# Changes to a minibinder against a staphylococcal IsaB family protein

The target is an immunodominant staphylococcal antigen IsaB family protein from Staphylococcus, or possibly one domain of it.

Target sequence: KKWGHGEGGASGASTQGTTDLKAQTPWYSYEGYTTYDPSFTQDYNFVRALKYDNVSIDGYKVDTDAKKEFDHNKKVYDTTVEFNSDNEVVQITFFTKPDSVSKATFKKAHASNEITEEGKLGNKDGSYVKYATNDGFYTAFFDQNDRLMEVTIGQ

Starting binder sequence: QELSKAQAELQERINKLKREARKILKQGIYTSIPYEQLHAISLIEREADQKFEAAKNDAEREAVKKEIGEKLDKRHAEFLRKLEEAARQ

Predicted structure:
Amino acid sequence: KKWGHGEGGASGASTQGTTDLKAQTPWYSYEGYTTYDPSFTQDYNFVRALKYDNVSIDGYKVDTDAKKEFDHNKKVYDTTVEFNSDNEVVQITFFTKPDSVSKATFKKAHASNEITEEGKLGNKDGSYVKYATNDGFYTAFFDQNDRLMEVTIGQ
Amino acid sequence: QELSKAQAELQERINKLKREARKILKQGIYTSIPYEQLHAISLIEREADQKFEAAKNDAEREAVKKEIGEKLDKRHAEFLRKLEEAARQ
Repeated sequence: KKWGHGEGGASGASTQGTTDLKAQTPWYSYEGYTTYDPSFTQDYNFVRALKYDNVSIDGYKVDTDAKKEFDHNKKVYDTTVEFNSDNEVVQITFFTKPDSVSKATFKKAHASNEITEEGKLGNKDGSYVKYATNDGFYTAFFDQNDRLMEVTIGQ
Repeated sequence: QELSKAQAELQERINKLKREARKILKQGIYTSIPYEQLHAISLIEREADQKFEAAKNDAEREAVKKEIGEKLDKRHAEFLRKLEEAARQ
């Protein structure tokens, strides 16, 4: 049963169904929705599901084999799902409340994943941290107080 | 879910700016600049969505379109300036 965390006996945040077939590696999956509360981003199952490109938000999952082109989107609450011209999902973006998850806390929870890039967002307007996954990327964006406010999964 | 004319027109401007930034990101140089732009556009888009949801009539919707359009114009000018500066490197 896998709503919660995966991982060496942990439980997943969610979700079940076909998720383990996609990874072909340790069984990690996340199936859920975002709540604006950032705390789910600190869940180890979410962190590992990101690494294995196996995160589904509101039934949508980035297709890492899809042509990387933005054609149109769909908005569900604080989540935007972006599609290419073949209606394949190329990116999922969600916002979080910039309060309880700092950059330091996020990096600690995501330490098992590789940072490939960091940078500033203008003149002290915030920053970003980009992480590699097996077949893609995700990027976390932090406000001027270093609080998590946006995550993108995919390119 | 049906958008008003004002909202639909503004959303198309937002989408065009996202496509522009993604073209630059896909080139793999100046990656912080297009990330900054996409993030800024996402924040402006969220503000726009919230204000359109609160608008009660077409006059208010046109006011939201004008206000948000000005923010998009300023942000787009900043994006282009940063790209020009980076290209001179």

Every structure and binding effect described here is a computational prediction, not a measurement.

## Trial 1: T31D

Does T31D in the starting binder, our first template, cost us anything in predicted binding?

Result: Yes, predicted binding drops. In the template, T31 on the binder's second helix makes a hydrogen bond to target E117. Threonine's hydroxyl can donate that bond, whereas a charged aspartate cannot, and it would place a negative charge beside the glutamate. The variant cannot be placed reliably on the target, so this repulsion is an inference. The template keeps T31.

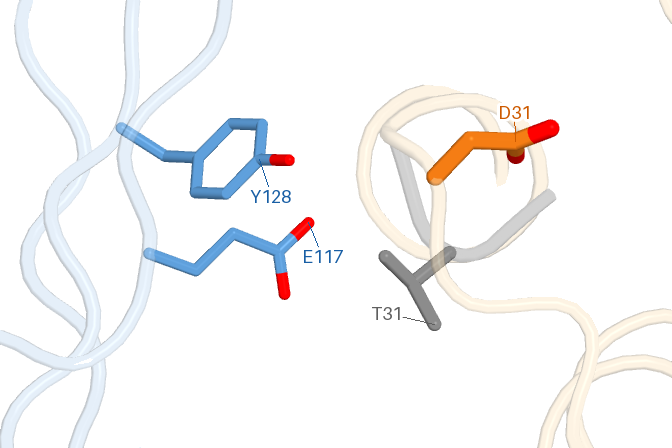
T31D is overlaid on the template's pose near target E117 and Y128, with the old side chain in gray, the new one in orange and target residues in blue. These views use one predicted model apiece and draw its polar contacts as dashes; the text follows the consensus of the predictions, so the two can differ.

## Trial 2: K18N

Is there any predicted binding benefit from K18N?

Result: None, it is a predicted liability. Binder K18, on the first helix, lies against target F70 and forms a salt bridge with target E82. Lysine suits such a spot because it offers both a long hydrocarbon stem and a positive tip. Asparagine is short and neutral and probably serves neither purpose well, although its own contacts are uncertain. K18 stays.

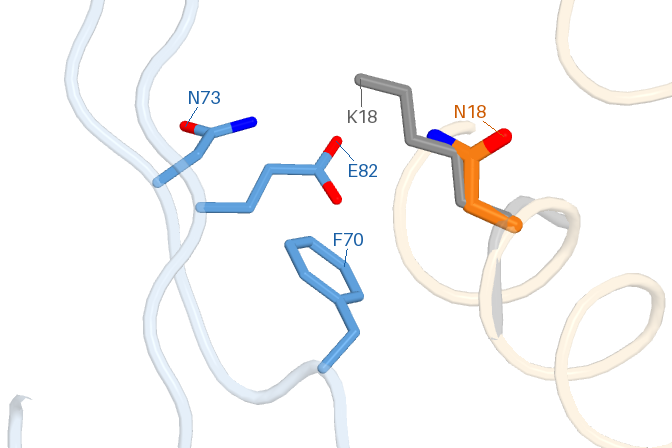
K18N is overlaid on the template's pose beside target F70, N73 and E82.

## Trial 3: R46L

Does R46L raise, lower or preserve modelled binding?

Result: It lowers modelled binding. From the second helix, binder R46 rests against target Y36 and F95, hydrogen bonds to Y36 and forms a salt bridge with target D78. Leucine could in principle touch aromatic rings, but it has less reach and no polar end. No dependable bound arrangement emerges for the variant, and the likely lesson is that a compact hydrophobic group is not enough here. The change is dropped.

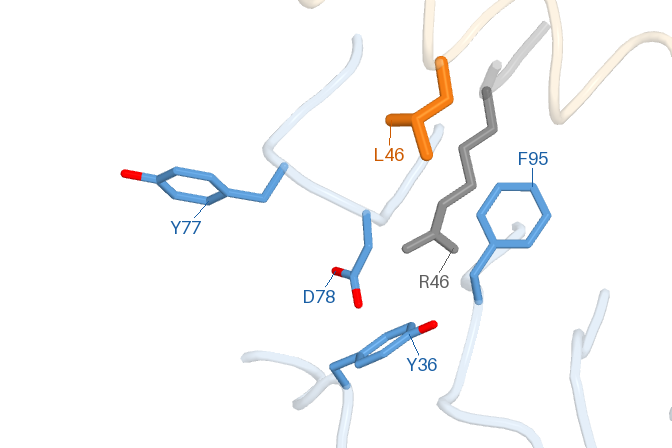
R46L is shown with target Y36, Y77, D78 and F95.

## Trial 4: K82Y

Does the K82Y variant retain, exceed or fall short of the template's predicted binding?

Result: It falls short in the prediction. Binder K82 sits on the third helix and only grazes G122 in a target loop. Tyrosine replaces a flexible, charged side chain with a bulky ring, and the variant's position on the target is unclear. So faint an original contact does not explain the loss. The template keeps K82.

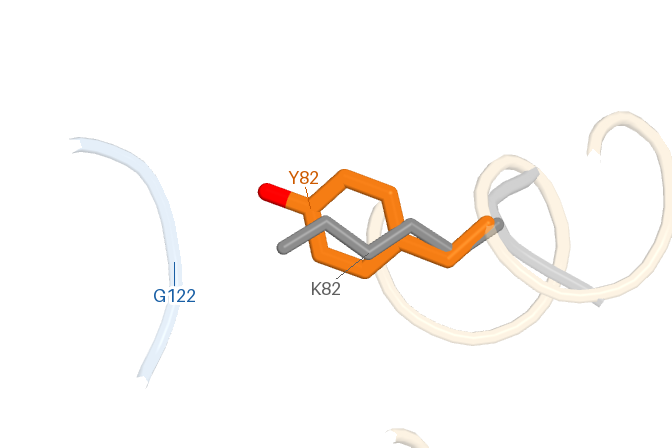
K82Y is overlaid on the template's pose near target G122.

## Trial 5: S42E

Should S42E be considered a gain-of-binding variant?

Result: No, it is predicted to lose binding. Binder S42, on the second helix, touches target F95 and hydrogen bonds to target E150, both on strands. Glutamate would replace a small hydrogen bond donor with a longer acidic group next to E150. Charge repulsion and the missing donor are plausible causes, though there is no trustworthy structure of the variant to confirm them. The template is unchanged.

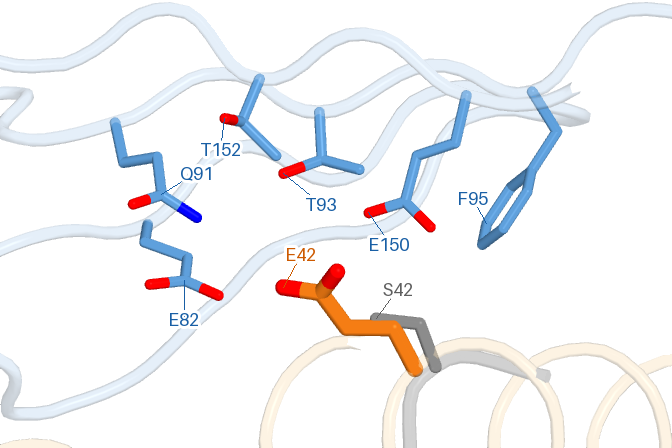
S42E is shown among target residues including T93, F95, E150 and T152.

## Trial 6: R46E

Does R46E cost us anything in binding to the target?

Result: Yes, computed binding weakens. This change reverses the charge of a binder residue that pairs with target D78 and lies against target Y36 and F95. Where the variant settles is uncertain, but D78 would be expected to repel glutamate. Since neutral leucine also does worse than arginine, losing arginine's reach and polar head may matter apart from any repulsion. R46 stays.

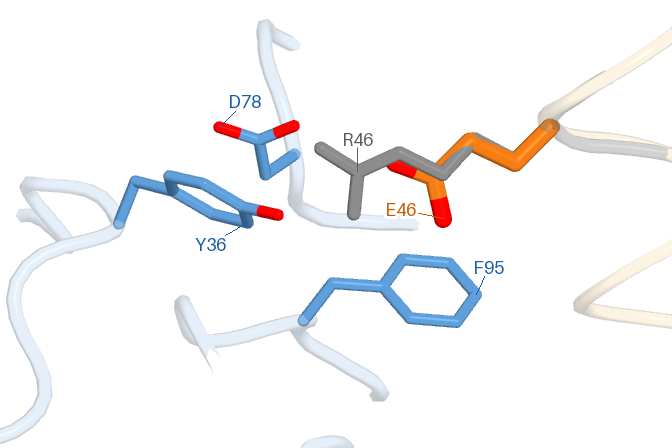
R46E is overlaid on the template's pose beside target Y36, D78 and F95.

## Trial 7: S42L

Does S42L bring any binding benefit?

Result: None, the prediction makes it a liability. Leucine might seem a good partner for target F95, but it cannot replace the hydrogen bond from binder S42 to target E150, and it could crowd that acidic group with hydrocarbon. The new contacts cannot be read with confidence. Leucine and glutamate both lack a side-chain donor, which suggests that E150 needs a partner at this position. The change is not kept.

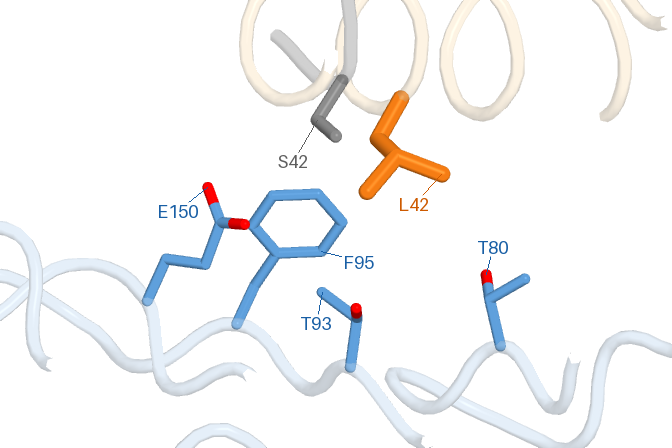
S42L is shown with target T80, T93, F95 and E150.

## Trial 8: R22L

Is predicted binding raised, lowered or preserved by R22L?

Result: Predicted binding is raised. Binder R22, on the first helix, lies against target F70, forms a salt bridge with target E82, and hydrogen bonds to target Q91 and the backbone of target Q155. Leucine gives up these polar links and settles against E69 and F70 of the target. Nearby, binder N15 loses its contact with F70.

The contacts alone do not explain the improvement. One possibility is that arginine's bulky head is awkward to accommodate here, so its bonds are worth less than they appear. The R22L variant becomes the template.

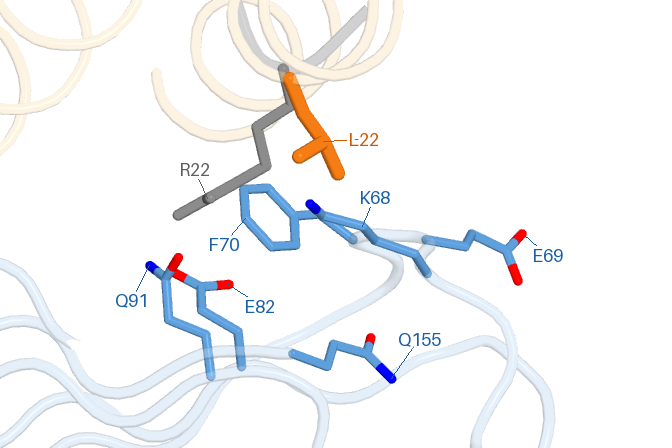
R22L is shown with target K68, E69, F70, E82, Q91 and Q155.

## Trial 9: K18R and E45G

Does the variant with K18R and E45G retain, exceed or fall short of the template's binding?

Result: Its predicted binding falls far short. In the template, binder K18 contacts target F70 and E82, while binder E45, on the second helix, lies alongside target K75 and forms a salt bridge with it. Arginine keeps the charge at position 18 but alters its shape. Glycine removes the side chain at position 45 and tends to destabilize helices. The variant has no reliable placement, and the loss cannot be assigned to either change alone. Neither is carried forward.

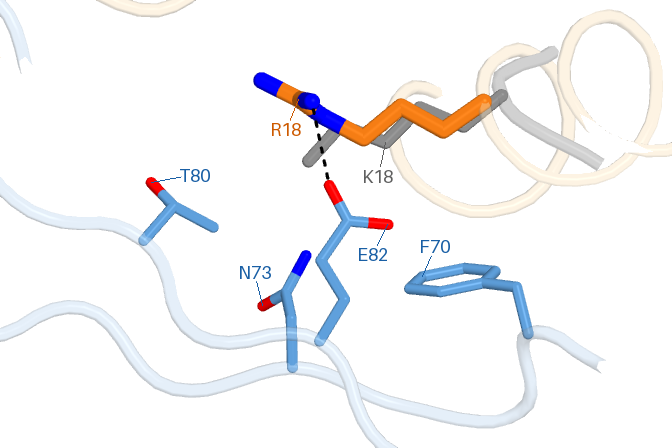
K18R is shown with target F70, N73, T80 and E82.

## Trial 10: H39T

Does H39T count as a gain-of-binding change?

Result: No, it brings a large predicted loss. Binder H39, on the second helix, nestles among target L121, F141, M149 and E150, and hydrogen bonds to E150. Its ring offers a flat surface to the hydrophobic residues and a polar nitrogen to the glutamate. Threonine is probably too short to fill this space or reach the same partner, though the variant's bound structure remains unresolved. H39 stays.

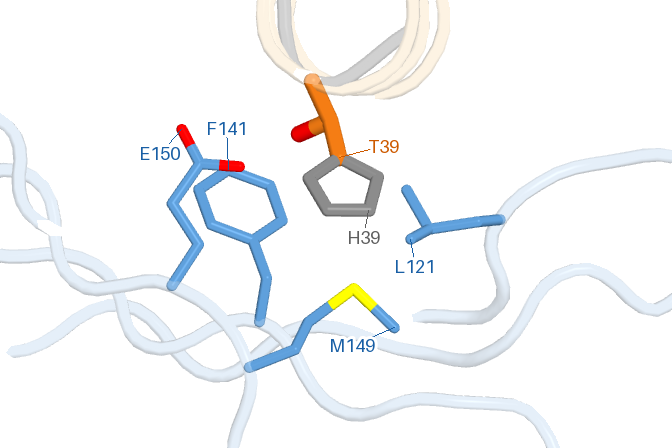
H39T is overlaid on the template's pose among target L121, F141, M149 and E150.

## Trial 11: S42N

Is there a binding cost to S42N?

Result: No, it gains predicted binding. Like serine, binder N42 touches target F95 and hydrogen bonds to target E150, and it now also fits closely against E150. Asparagine is somewhat larger than serine but remains a neutral donor. Together with the glutamate and leucine results, this suggests that extra size helps here as long as the hydrogen bond survives. S42N joins R22L in the template.

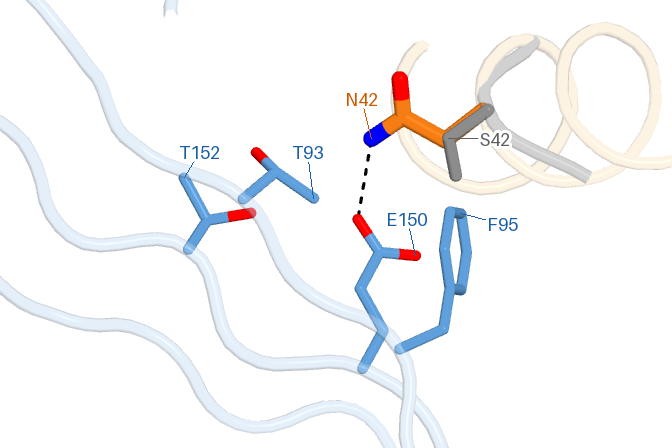
S42N is shown with target T93, F95, E150 and T152.

## Trial 12: S32D and I41V

Is there any binding benefit from S32D together with I41V?

Result: Yes, a predicted benefit. Both positions are on the binder's second helix. In this template, S32 only brushes target E117 and Y128, whereas D32 rests against Y128. Position 41 makes no lasting contact with the target as either isoleucine or valine. The closer fit to Y128 is a possible explanation, but valine could act through the binder's own structure, and neither change is tested alone. Both enter the template.

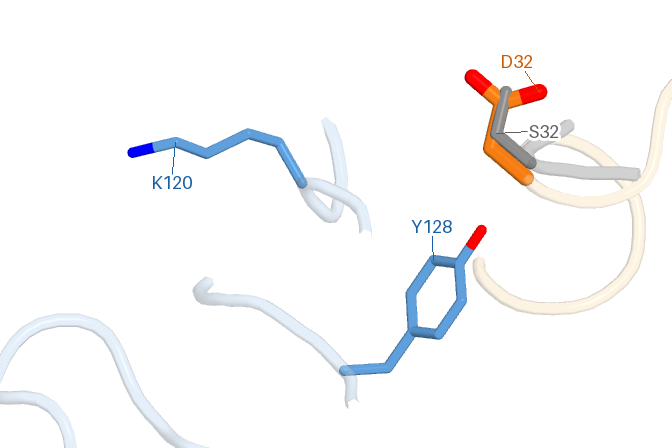
S32D is shown with target K120 and Y128.

## Trial 13: L22K

Does L22K raise, lower or preserve binding to the target?

Result: It raises predicted binding greatly. Binder L22 touches target E69 and F70. Lysine gives up E69, keeps F70, and restores the salt bridge to target E82 and the hydrogen bond to target Q91 seen with arginine. Binder N15 also returns to F70 while losing a hydrogen bond to target N73.

Charge alone is an unlikely explanation, because leucine outperforms arginine at this position. Lysine may combine a hydrocarbon contact with a charged tip that is easier to accommodate than arginine's, although the two are never compared in the same template. L22K is carried forward.

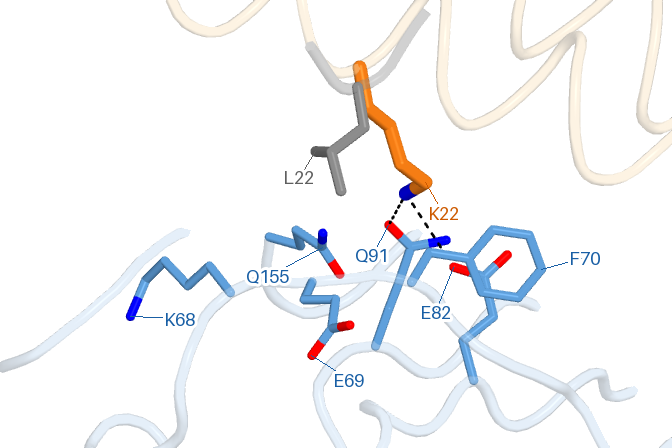
L22K is shown with target K68, E69, F70, E82, Q91 and Q155.

## Trial 14: H39Y

Does the H39Y variant match, exceed or fall short of the template's binding?

Result: It falls far short in computed binding. Binder H39 still sits among target L121, F141 and M149 and bonds to target E150. Tyrosine keeps a ring and a donor, but it is larger and holds that donor farther out. No convincing fit is found for the variant. With the smaller threonine also far worse, the site appears to favor histidine's particular size and bonding geometry. The template keeps H39.

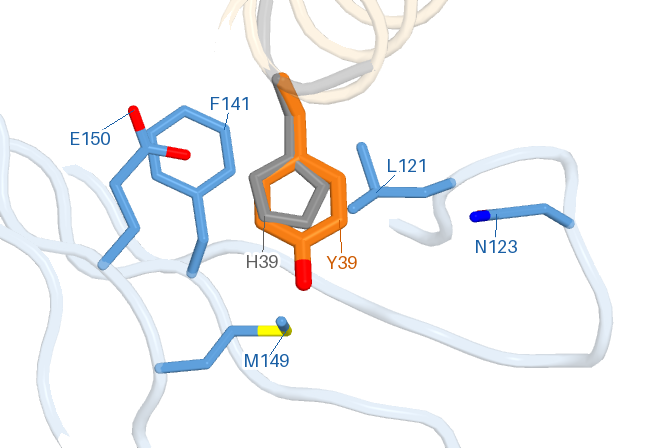
H39Y is overlaid on the template's pose among target L121, N123, F141, M149 and E150.

## Trial 15: N15L and E45K

Should the combination of N15L and E45K be considered a gain-of-binding variant?

Result: No, predicted binding drops sharply. Binder N15, on the first helix, touches target F70, and binder E45 pairs with target K75. Leucine could plausibly suit the aromatic ring, while lysine at position 45 would turn an attraction into a repulsion. Both variants that remove E45 do far worse, which points toward that salt bridge. However, each carries another change, and this variant's contacts are uncertain. Neither change is kept.

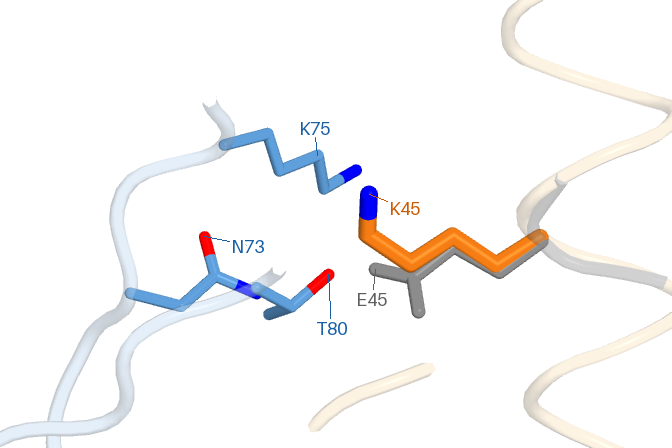
E45K is overlaid on the template's pose near target N73, K75 and T80.

## The design with R22K, S32D, I41V and S42N

Which design is best overall?

The template from trial 13 is best. Its predicted binding is far better than that of the starting design, and its interface is modelled with confidence.

Final binder sequence: QELSKAQAELQERINKLKREAKKILKQGIYTDIPYEQLHAVNLIEREADQKFEAAKNDAEREAVKKEIGEKLDKRHAEFLRKLEEAARQ

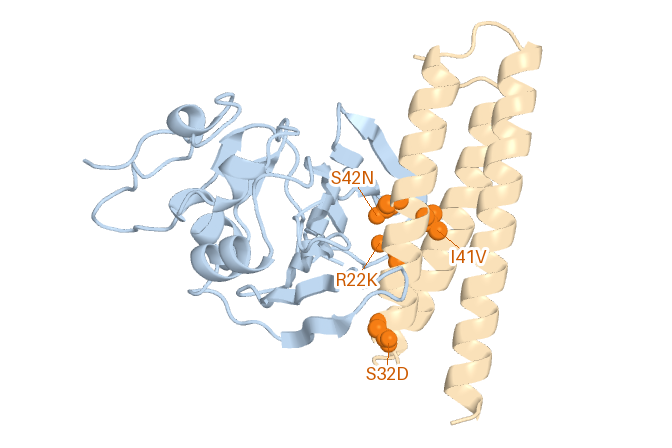
The final complex shows the target in pale blue and the binder in pale orange, with side chains that differ from the start as orange spheres.

## What does this target want from a binder?

The predictions favor a binder whose first helix covers the target's F70 loop and whose second lies across its strands. On the first helix, binder N15, K18, R19 and K22 gather around F70. Lysine is favored at position 22, where it also reaches target E82 and Q91, and it does better than asparagine at position 18.

On the second helix, the predictions favor well-sized donors facing target E150: histidine at 39 and asparagine at 42. They also favor threonine at 31 beside target E117, and arginine at 46, although R46 keeps only its contact with target F95 in the final model. Binder E45 and D49 supply negative charge for target K75. Binder Y35 lies against target Y128 and F141, but neither Y35 nor D49 is tested, and D32 and V41 are supported only as a pair.

The predictions argue against acidic side chains at binder positions 31, 42 and 46, leucine at 42 or 46, threonine or tyrosine at 39, and tyrosine at 82. Removing E45 also looks risky, though the evidence comes only from paired changes. Overall, they favor side chains that rest against the target's hydrophobic residues while offering a suitable polar partner to the charged groups next to them.